The target is the plasmid stabilization system protein ParE from Candidatus Kentron sp. DK, or possibly one domain of it, and the starting design is a 76-residue helical minibinder. Nothing here has been measured: every structure and every binding outcome is a prediction.

Target: MMAKLYFTERYKRDLLRIYKTSLRDFGYGTAQKTMRQIRAVEARLREDELIGKTDPEHHSHRFSFVSIRNSQKLFFEKDGDVIYMVTAGHDHRNWKVLLKGLERYTDEQISKSKR

Starting design: MFEELKKMNLKEAKKSLKDLQDGLKLLEEFFKEASKDQGSSKEFVKDYKEFKKLIKKFIKFAKKLIKERKASGEKD

Here is the predicted structure of the unmutated complex.
């Protein structure tokens, strides 16, 4: 049984930003490849082919992630049959601070999705 | 981005056009999926539409450039 992906507003804006910056900084081929790779990870998460990892020391006790080689991290949380895609961004960000700030936001998004 | 296209030879311009078209399709598919069972904010929709319009301008420019270079006899 395939999982349902719920795309938070933050995640949608992050994906658009990632595409825009990749196009600006690295060109058309890299931007398309990056988007293809992200969409492939989402598909594998939906099909339960990827479990993801947690890194309490550098990221969060709460949010799981998948790394795209030398590029982006995608952060998410499973709640029942739904996978909430919370945020995405470059490997070398201060993820511990950013993810802590997204806990309440994620609670709100989960609550909103169940109404 | 227009300036990068102007510097490309015919082969590079064709590849860039394909990459832009593929990227636009992926972006449109994502937007449809993300909007299917949930709404998107007005701010995101506006930003998405503006970016999509920009990508379409790049595609149109790339097509025009390719046509002009083929007319001048440039090869891949």
């Amino acid at each position: 049984m395939m999982a349902k992906l719920y795309f938070t507003e933050r995640y949608k804006r992050d994906l658009l930003r990632i595409y825009k910056t990749s196009l600006r900084d690295f060109g058309y081929g890299t931007a398309q490849k990056t988007m293809r790779q992200i969409r492939a990870v989402e598909a594998r998460l939906r099909e339960d082919e990827l479990i993801g990892k947690t890194d309490p020391e550098h990221h969060s006790h709460r949010f799981s992630f998948v790394s795209i080689r030398n590029s982006q991290k995608l952060f998410f949380e499973k709640d029942g049959d739904v996978i909430y895609m919370v945020t995405a961004g470059h490997d070398h960000r201060n993820w511990k601070v950013l993810l802590k700030g997204l806990e309440r936001y994620t609670d709100e998004q989960i609550s909103k999705s169940k109404r | 981005m227009f300036e990068e296209l102007k510097k490309m030879n015919l082969k590079e311009a064709k590849k860039s056009l394909k990459d832009l078209q593929d990227g636009l399709k992926l972006l449109e598919e994502f937007f449809k999926e993300a909007s299917k069972d949930q709404g998107s904010s007005k701010e995101f929709v506006k930003d998405y539409k503006e970016f999509k319009k920009l990508i379409k301008k790049f595609i149109k420019f790339a097509k025009k450039l390719i046509k002009e270079r083929k007319a001048s006899g440039e090869k891949d």

At one end of the interface, the binder's Met1, Leu5, Met8, Ser16, Asp19 and Leu20 gather around the target's Tyr28. The binder's second helix runs on past the target's Met35 and Arg36 toward Phe7, a loop follows near the target's Glu9 and Lys12, and the third helix returns along the target's Leu16 and Lys20.

The first trial puts arginine in place of Glu4, which grazes the target's Tyr28 from the binder's first helix. Predicted affinity is higher. Arg4 lies against Tyr28 and hydrogen-bonds to the backbone of the target's Arg24, probably because it is long enough to reach and, unlike glutamate, can donate to a carbonyl. The change is carried forward.

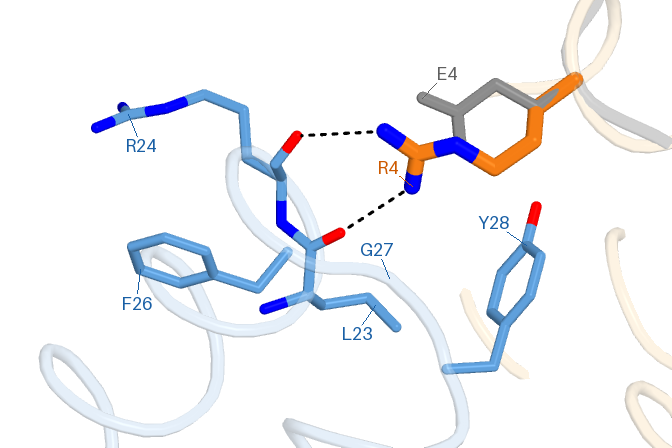
Arginine (orange) in place of Glu4 (gray), with the target's Arg24, Gly27 and Tyr28 in blue. Throughout, dashed lines are the polar contacts of just the one model drawn; the discussion ignores those that don't recur across predictions.

Trial 2 tries methionine in place of Phe51 and leucine in place of Ile55, both in the third helix. Phe51 covers the target's Leu16, Tyr19, Lys20 and Leu23, while Ile55 only brushes Leu23. The design ranks lower than the best so far. Both new residues meet the target's Tyr19, but Met51 leaves Leu16 and Leu23, so thinner hydrophobic coverage may be the cost.

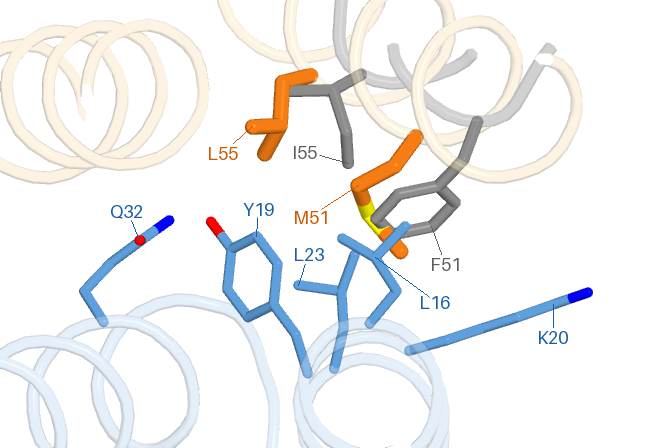
Methionine at 51 and leucine at 55, with the target's Leu16, Tyr19, Lys20 and Leu23.

Trial 3 places alanine at Leu5, which rests on the target's Tyr28, and valine at Leu26, which rests on the target's Met35 and Arg36. The modelled interaction gets much weaker. Ala5 loses steady contact, Val26 scarcely reaches the target, and the binder's Arg4 and Met8 slip off Tyr28. Either shortened side chain could be responsible.

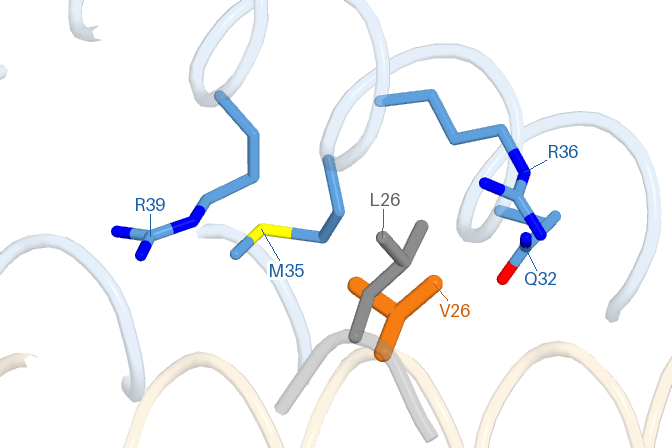
Valine in place of Leu26, with the target's Gln32, Met35 and Arg36.

In trial 4, the second helix receives alanine in place of Ser16 and tyrosine in place of Asp19. Both old residues touch the target's Tyr28, and Asp19 also hydrogen-bonds to the backbone of the target's Gly29. This design ranks higher. The new tyrosine gives up that bond but spreads across the target's Tyr28, Gly29 and Gln32, while Ala16 stays on Tyr28. Broader packing and alanine's preference for helices may both help, and the pair joins Arg4 in the best design so far.

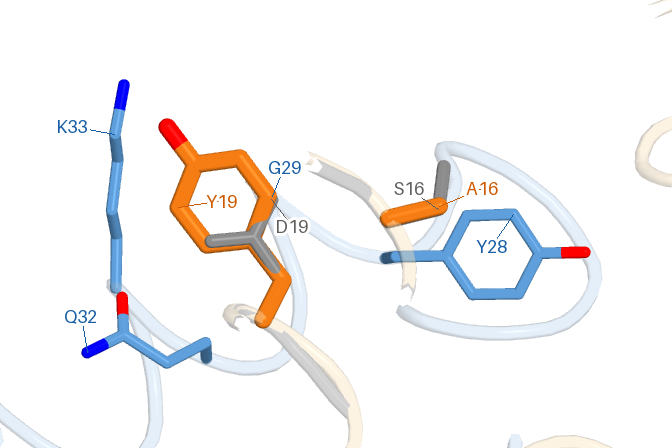
Tyrosine at 19 and alanine at 16, with the target's Tyr28, Gly29 and Gln32.

Trial 5 combines glutamate in place of Asp22, which hydrogen-bonds to the target's Gln32 and pairs with its Arg36, and leucine in place of Phe51, on the patch around the target's Leu16. Predicted affinity is about the same, so neither is kept. Glu22 holds Gln32 without the salt bridge, and Leu51 retains the target's Leu16, Tyr19 and Lys20.

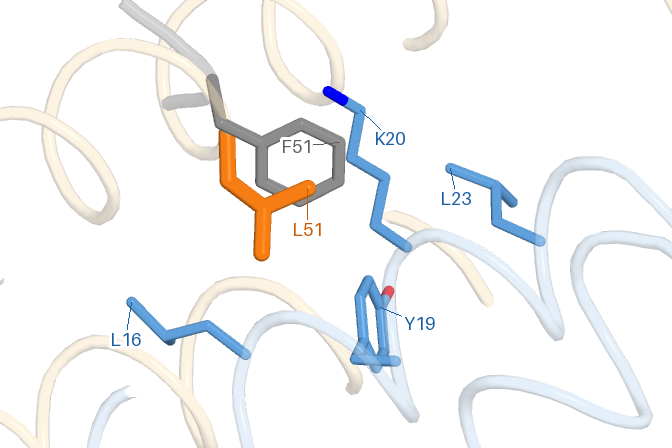
Leucine in place of Phe51, with the target's Leu16, Tyr19, Lys20 and Leu23.

Trial 6 takes leucine in place of Phe51 alone, exchanging the ring that reaches the target's Leu23. The ranking holds level. Leucine again misses Leu23 but covers the rest of the patch, which suggests that an aromatic ring is unnecessary here. Phe51 stays for now.

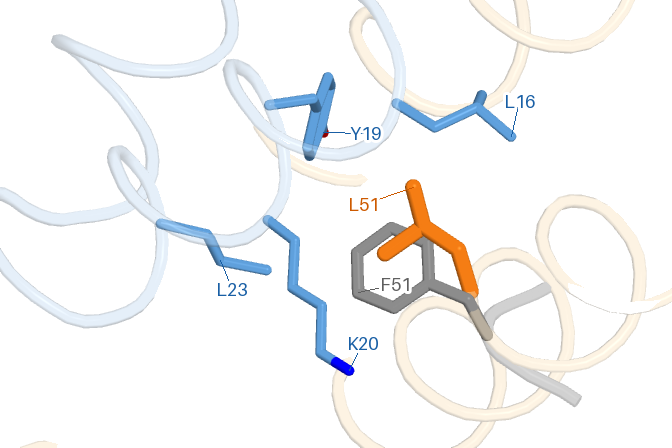
Leucine at 51 as a single change, with the target's Leu16, Tyr19, Lys20 and Leu23.

Trial 7 isolates glutamate in place of Asp22, the partner of the target's Gln32 and Arg36. The modelled interaction is essentially unchanged. This time Glu22 keeps both partners, so either length of acid seems to fit. Asp22 remains.

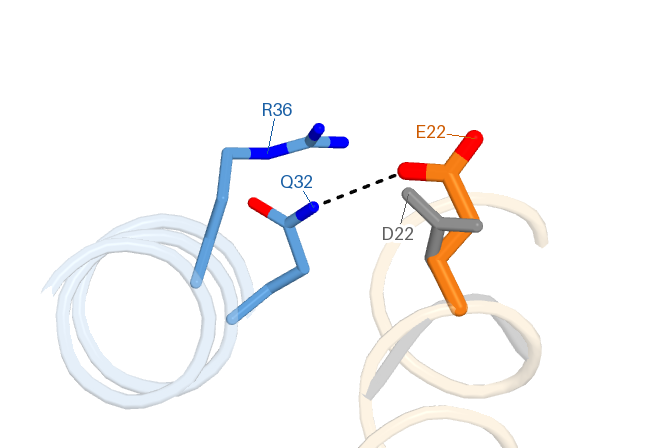
Glutamate in place of Asp22, with the target's Gln32 and Arg36.

Trial 8 brings phenylalanine in place of Glu29, which skims the target's Arg39, and asparagine in place of Ala34, which sits against the target's Phe7 and Lys12. Predicted affinity is much lower. Phe29 settles on Arg39, but Asn34 loses Phe7 and the backbone hydrogen bond to Lys12, and the binder's nearby Asp37 and Gln38 lose polar links. Asparagine may unsettle this helix end, though the two changes cannot be separated.

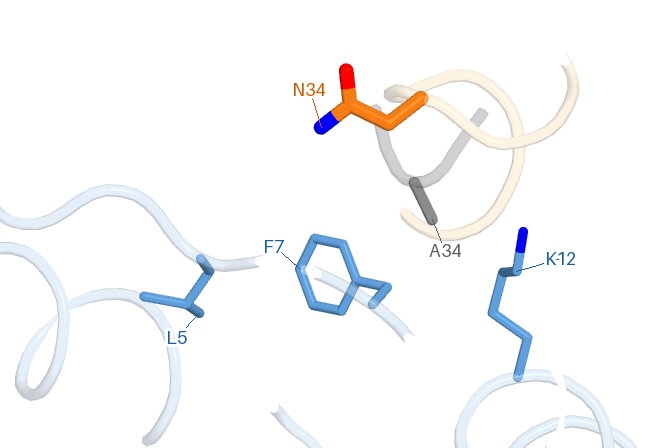
Asparagine in place of Ala34, with the target's Leu5, Phe7 and Lys12.

Trial 9 uses aspartate in place of Phe44, which lies across the target's Lys12, Arg13 and Leu16, and glutamine in place of Phe51, which also covers Leu16. The design ranks far lower. No reliable bound arrangement emerges, so new contacts cannot be read. Making both positions polar probably strips the third helix of its hydrophobic footing.

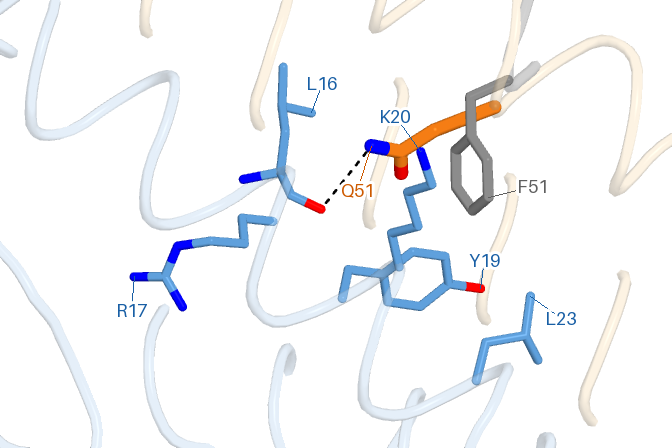
Glutamine in place of Phe51, with the target's Leu16, Tyr19, Lys20 and Leu23.

Trial 10 sets glutamate in place of Gln38, a loop residue that hydrogen-bonds to the target's Tyr6 and the backbone of its Phe7. Predicted affinity hardly moves, and Gln38 stays. Glu38 keeps Tyr6 and gains a salt bridge to the target's Lys112 but loses the Phe7 bond, plausibly an even trade.

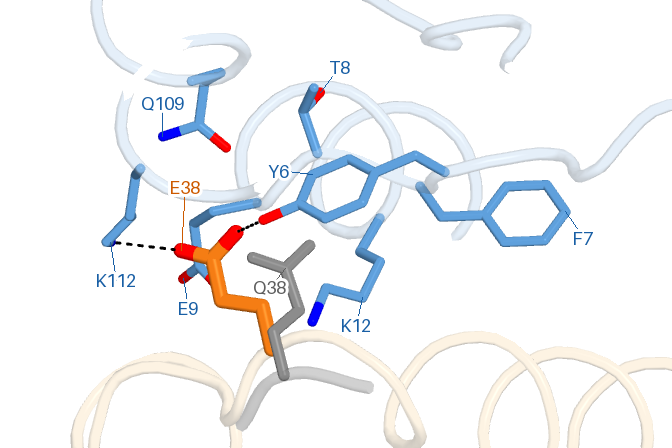
Glutamate in place of Gln38, with the target's Tyr6, Phe7 and Lys112.

Trial 11 introduces glycine in place of both Leu5 and Asp37, alanine in place of Leu27, and tyrosine in place of Phe30. On the target, Leu5 touches Tyr28, Asp37 pairs with Lys4, Leu27 meets Leu16, and Phe30 nestles among Phe7, Tyr11, Lys12, Leu15, Arg39 and Glu42. The modelled interaction becomes far weaker. The small replacements make no lasting contact, and Tyr30 hydrogen-bonds to Glu42 but loses Tyr11 and Lys12. Lost packing in several places likely outweighs the new bond.

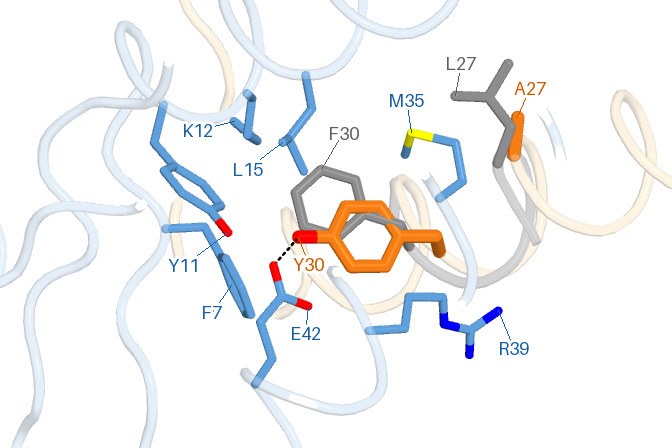
Tyrosine at 30 and alanine at 27, with the target's Phe7, Tyr11, Leu15 and Glu42.

Trial 12 has isoleucine in place of Leu24, which only just reaches the target's Tyr19. It ranks about level and is not adopted. Isoleucine is equally peripheral, which may explain the indifference.

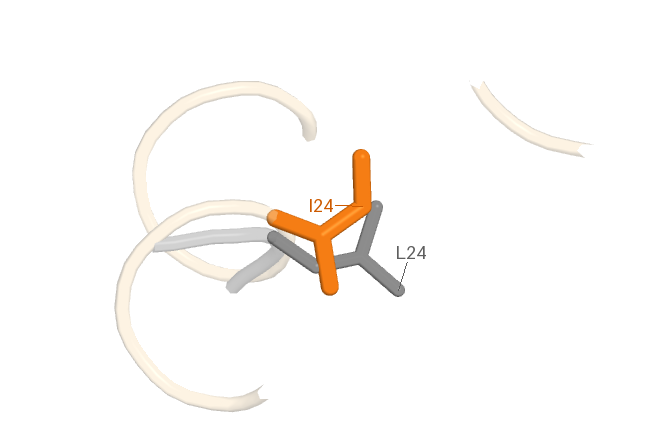
Isoleucine in place of Leu24, with no target residue near enough to be drawn.

Trial 13 puts tyrosine in place of Leu20, another residue against the target's Tyr28. Predicted affinity is far lower. Tyr20 still touches that ring, but the binder's Met1 and Leu5 come off it. The larger side chain appears to crowd its neighbours out of a snug cluster.

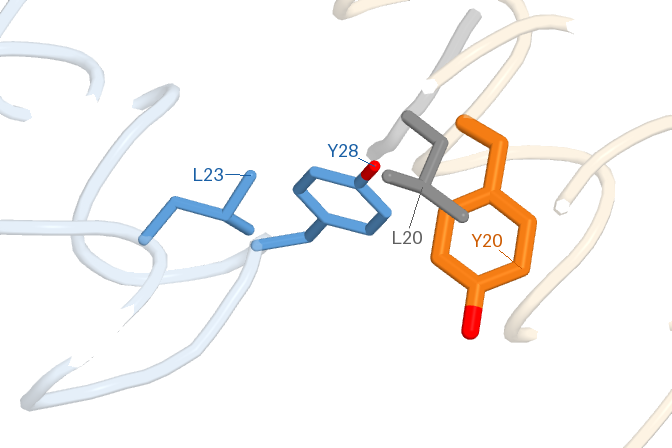
Tyrosine in place of Leu20, with the target's Leu23 and Tyr28.

Trial 14 tries isoleucine in place of both the binder's Tyr19 and Gly23, glutamate in place of Leu26, and valine in place of Ala34. On the target, the binder's tyrosine spans Tyr28, Gly29 and Gln32, Gly23 skirts Tyr19 and Gln32, Leu26 covers Met35 and Arg36, and Ala34 meets Phe7 and Lys12. The modelled interaction stays about as strong. Ile19 loses Gly29 and Val34 keeps its packing partners. Glu26 trades Met35 for a salt bridge to Arg36, while Ile23 reaches Tyr28, Gln32 and Met35, perhaps compensating. None is carried forward.

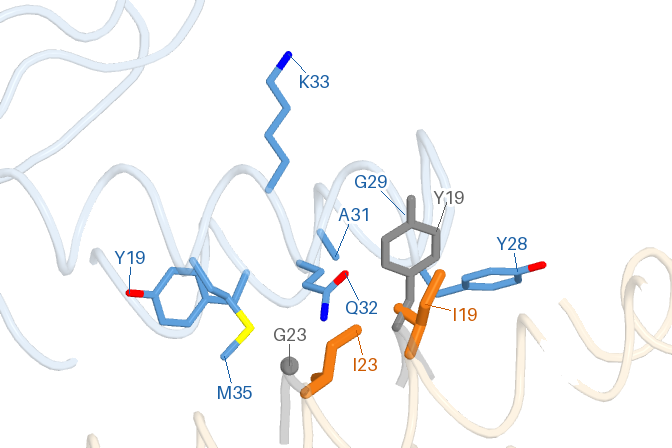
Isoleucines at 19 and 23, with the target's Tyr28, Gln32 and Met35.

Trial 15 uses glutamine in place of Leu5, valine in place of Leu27, glycine in place of Ala34 and isoleucine in place of Phe51. The old residues touch the target at Tyr28, Leu16, Phe7 and Lys12, and the Leu16 to Leu23 patch, respectively. The design ranks much lower. Gln5 and Gly34 make only glancing contact, while Val27 and Ile51 meet the target's Tyr19 but both miss Leu16. Looser packing throughout is the likely cause.

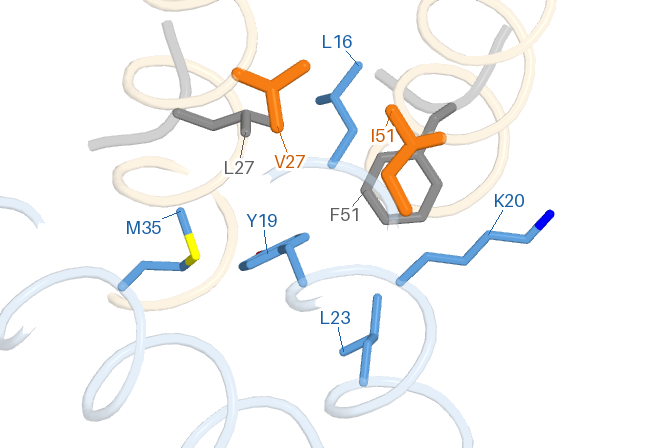
Isoleucine at 51 and valine at 27, with the target's Leu16, Tyr19 and Lys20.

Trial 16 places glutamine at both Leu26, beside the target's Met35 and Arg36, and Ala34, beside its Phe7 and Lys12. Predicted affinity is lower. Both glutamines keep those neighbours, though the backbone bond to Lys12 goes, as does the salt bridge from the binder's Asp37. Polar amides may suit these spots less well, but the contacts explain the result only partly.

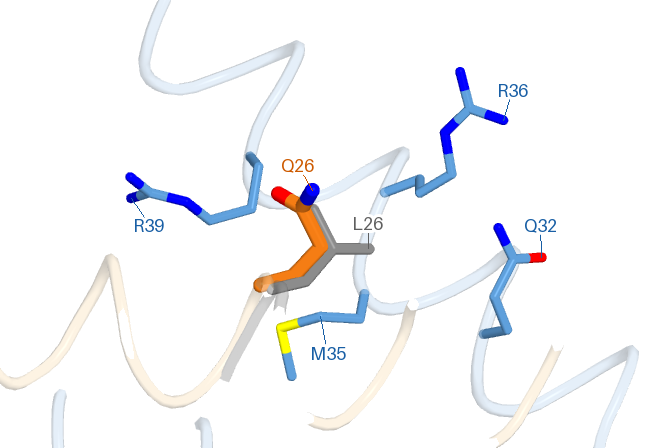
Glutamine in place of Leu26, with the target's Met35 and Arg36.

Trial 17 brings aspartate in place of Glu33, glutamate in place of Asp47, and leucine in place of both Phe51 and Phe58. On the target, Glu33 touches Phe7 and pairs with Arg39 and Arg46, Asp47 pairs with Lys20, and Phe51 covers the Leu16 patch; Phe58 has no steady partner. The modelled interaction gets stronger. Asp33 keeps its partners despite lying near the target's like-charged Glu42. Glu47 switches to the target's Arg13, packing against it as well as pairing with it. Leu51 behaves as before, and Leu58 grazes the target's Tyr28. Since leucine at 51 is neutral alone, the gain probably involves the other changes, though none is isolated. All four enter the best design so far.

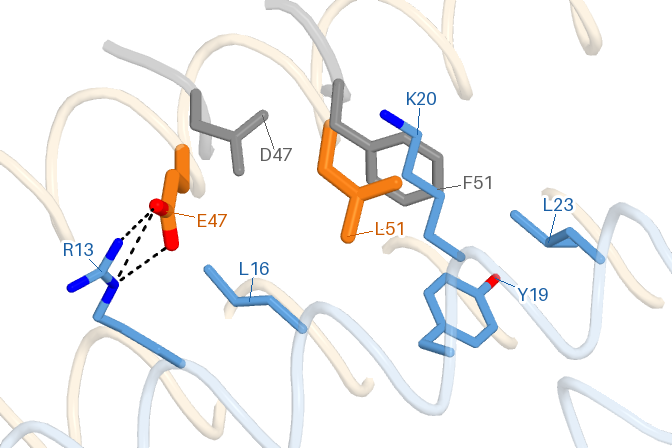
Leucine at 51 and glutamate at 47, with the target's Arg13, Leu16, Tyr19 and Lys20.

Trial 18 tries serine in place of Asp22, isoleucine in place of Asp33, histidine in place of Ser41 and tryptophan in place of Leu54. On the target, Asp22 touches Gln32, Asp33 pairs with Arg39 and Arg46, Ser41 hydrogen-bonds to Glu9, and Leu54 brushes Lys20. This design ranks lower. Ser22 hydrogen-bonds to Gln32 and Trp54 lies on the target's Lys20 and Leu23, but Ile33 forfeits the salt bridges and His41 the side-chain bond to Glu9. The polar losses seem to outweigh the gains.

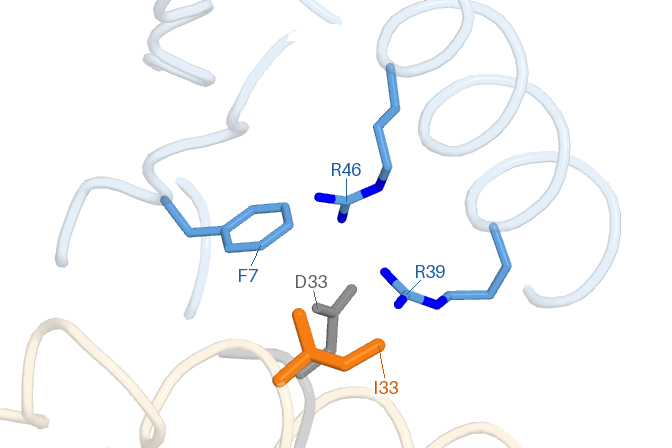
Isoleucine in place of Asp33, with the target's Phe7, Arg39 and Arg46.

Trial 19 puts asparagine in place of Asp37, a loop residue now only loosely in touch with the target's Lys4. Predicted affinity is much the same. Asn37 is just as marginal, so the charge seems to matter little, and Asp37 stays.

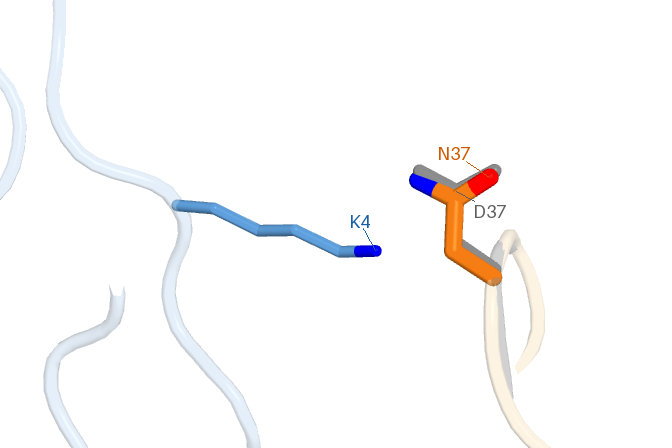
Asparagine in place of Asp37, with the target's Lys4.

The best design overall is that of trial 17, carrying Arg4, Ala16, Tyr19, Asp33, Glu47, Leu51 and Leu58. It ranks far higher than the starting design, and its interface is predicted with confidence.

Final design: MFERLKKMNLKEAKKALKYLQDGLKLLEEFFKDASKDQGSSKEFVKEYKELKKLIKKLIKFAKKLIKERKASGEKD

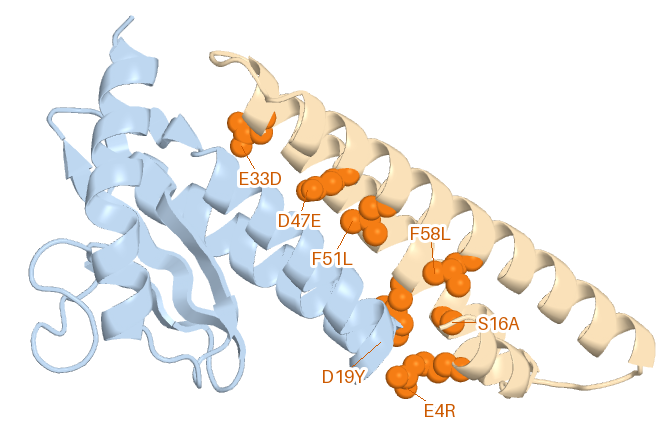
The whole final complex, with the target pale blue, the binder pale orange and the side chains that differ from the start as orange spheres.

The predictions favor a close-fitting wrap around the target's Tyr28, with leucines at binder positions 5 and 20, arginine at 4 reaching the target's backbone, and alanine at 16 together with tyrosine at 19. They also favor hydrophobic cover along the target's helices: Leu26 on Met35, Phe30 between Phe7 and Leu15, a compact nonpolar residue at 34, Phe44 on Leu16, and leucine or phenylalanine at 51. Around this core, the higher-ranking designs set acids at 33 and 47 against the target's arginines and keep Ser41 bonded to its Glu9. Similar side chains appear interchangeable at binder positions 22, 24, 37 and 38.

The clearest single thing to avoid, by these predictions, is a bulky tyrosine at 20. Designs also rank lower when they replace Leu5 with a small or polar residue, shorten Leu27, put glycine or an amide at 34, make 44 and 51 polar, or remove the acid at 33, although each of those warnings comes from changes made in combination.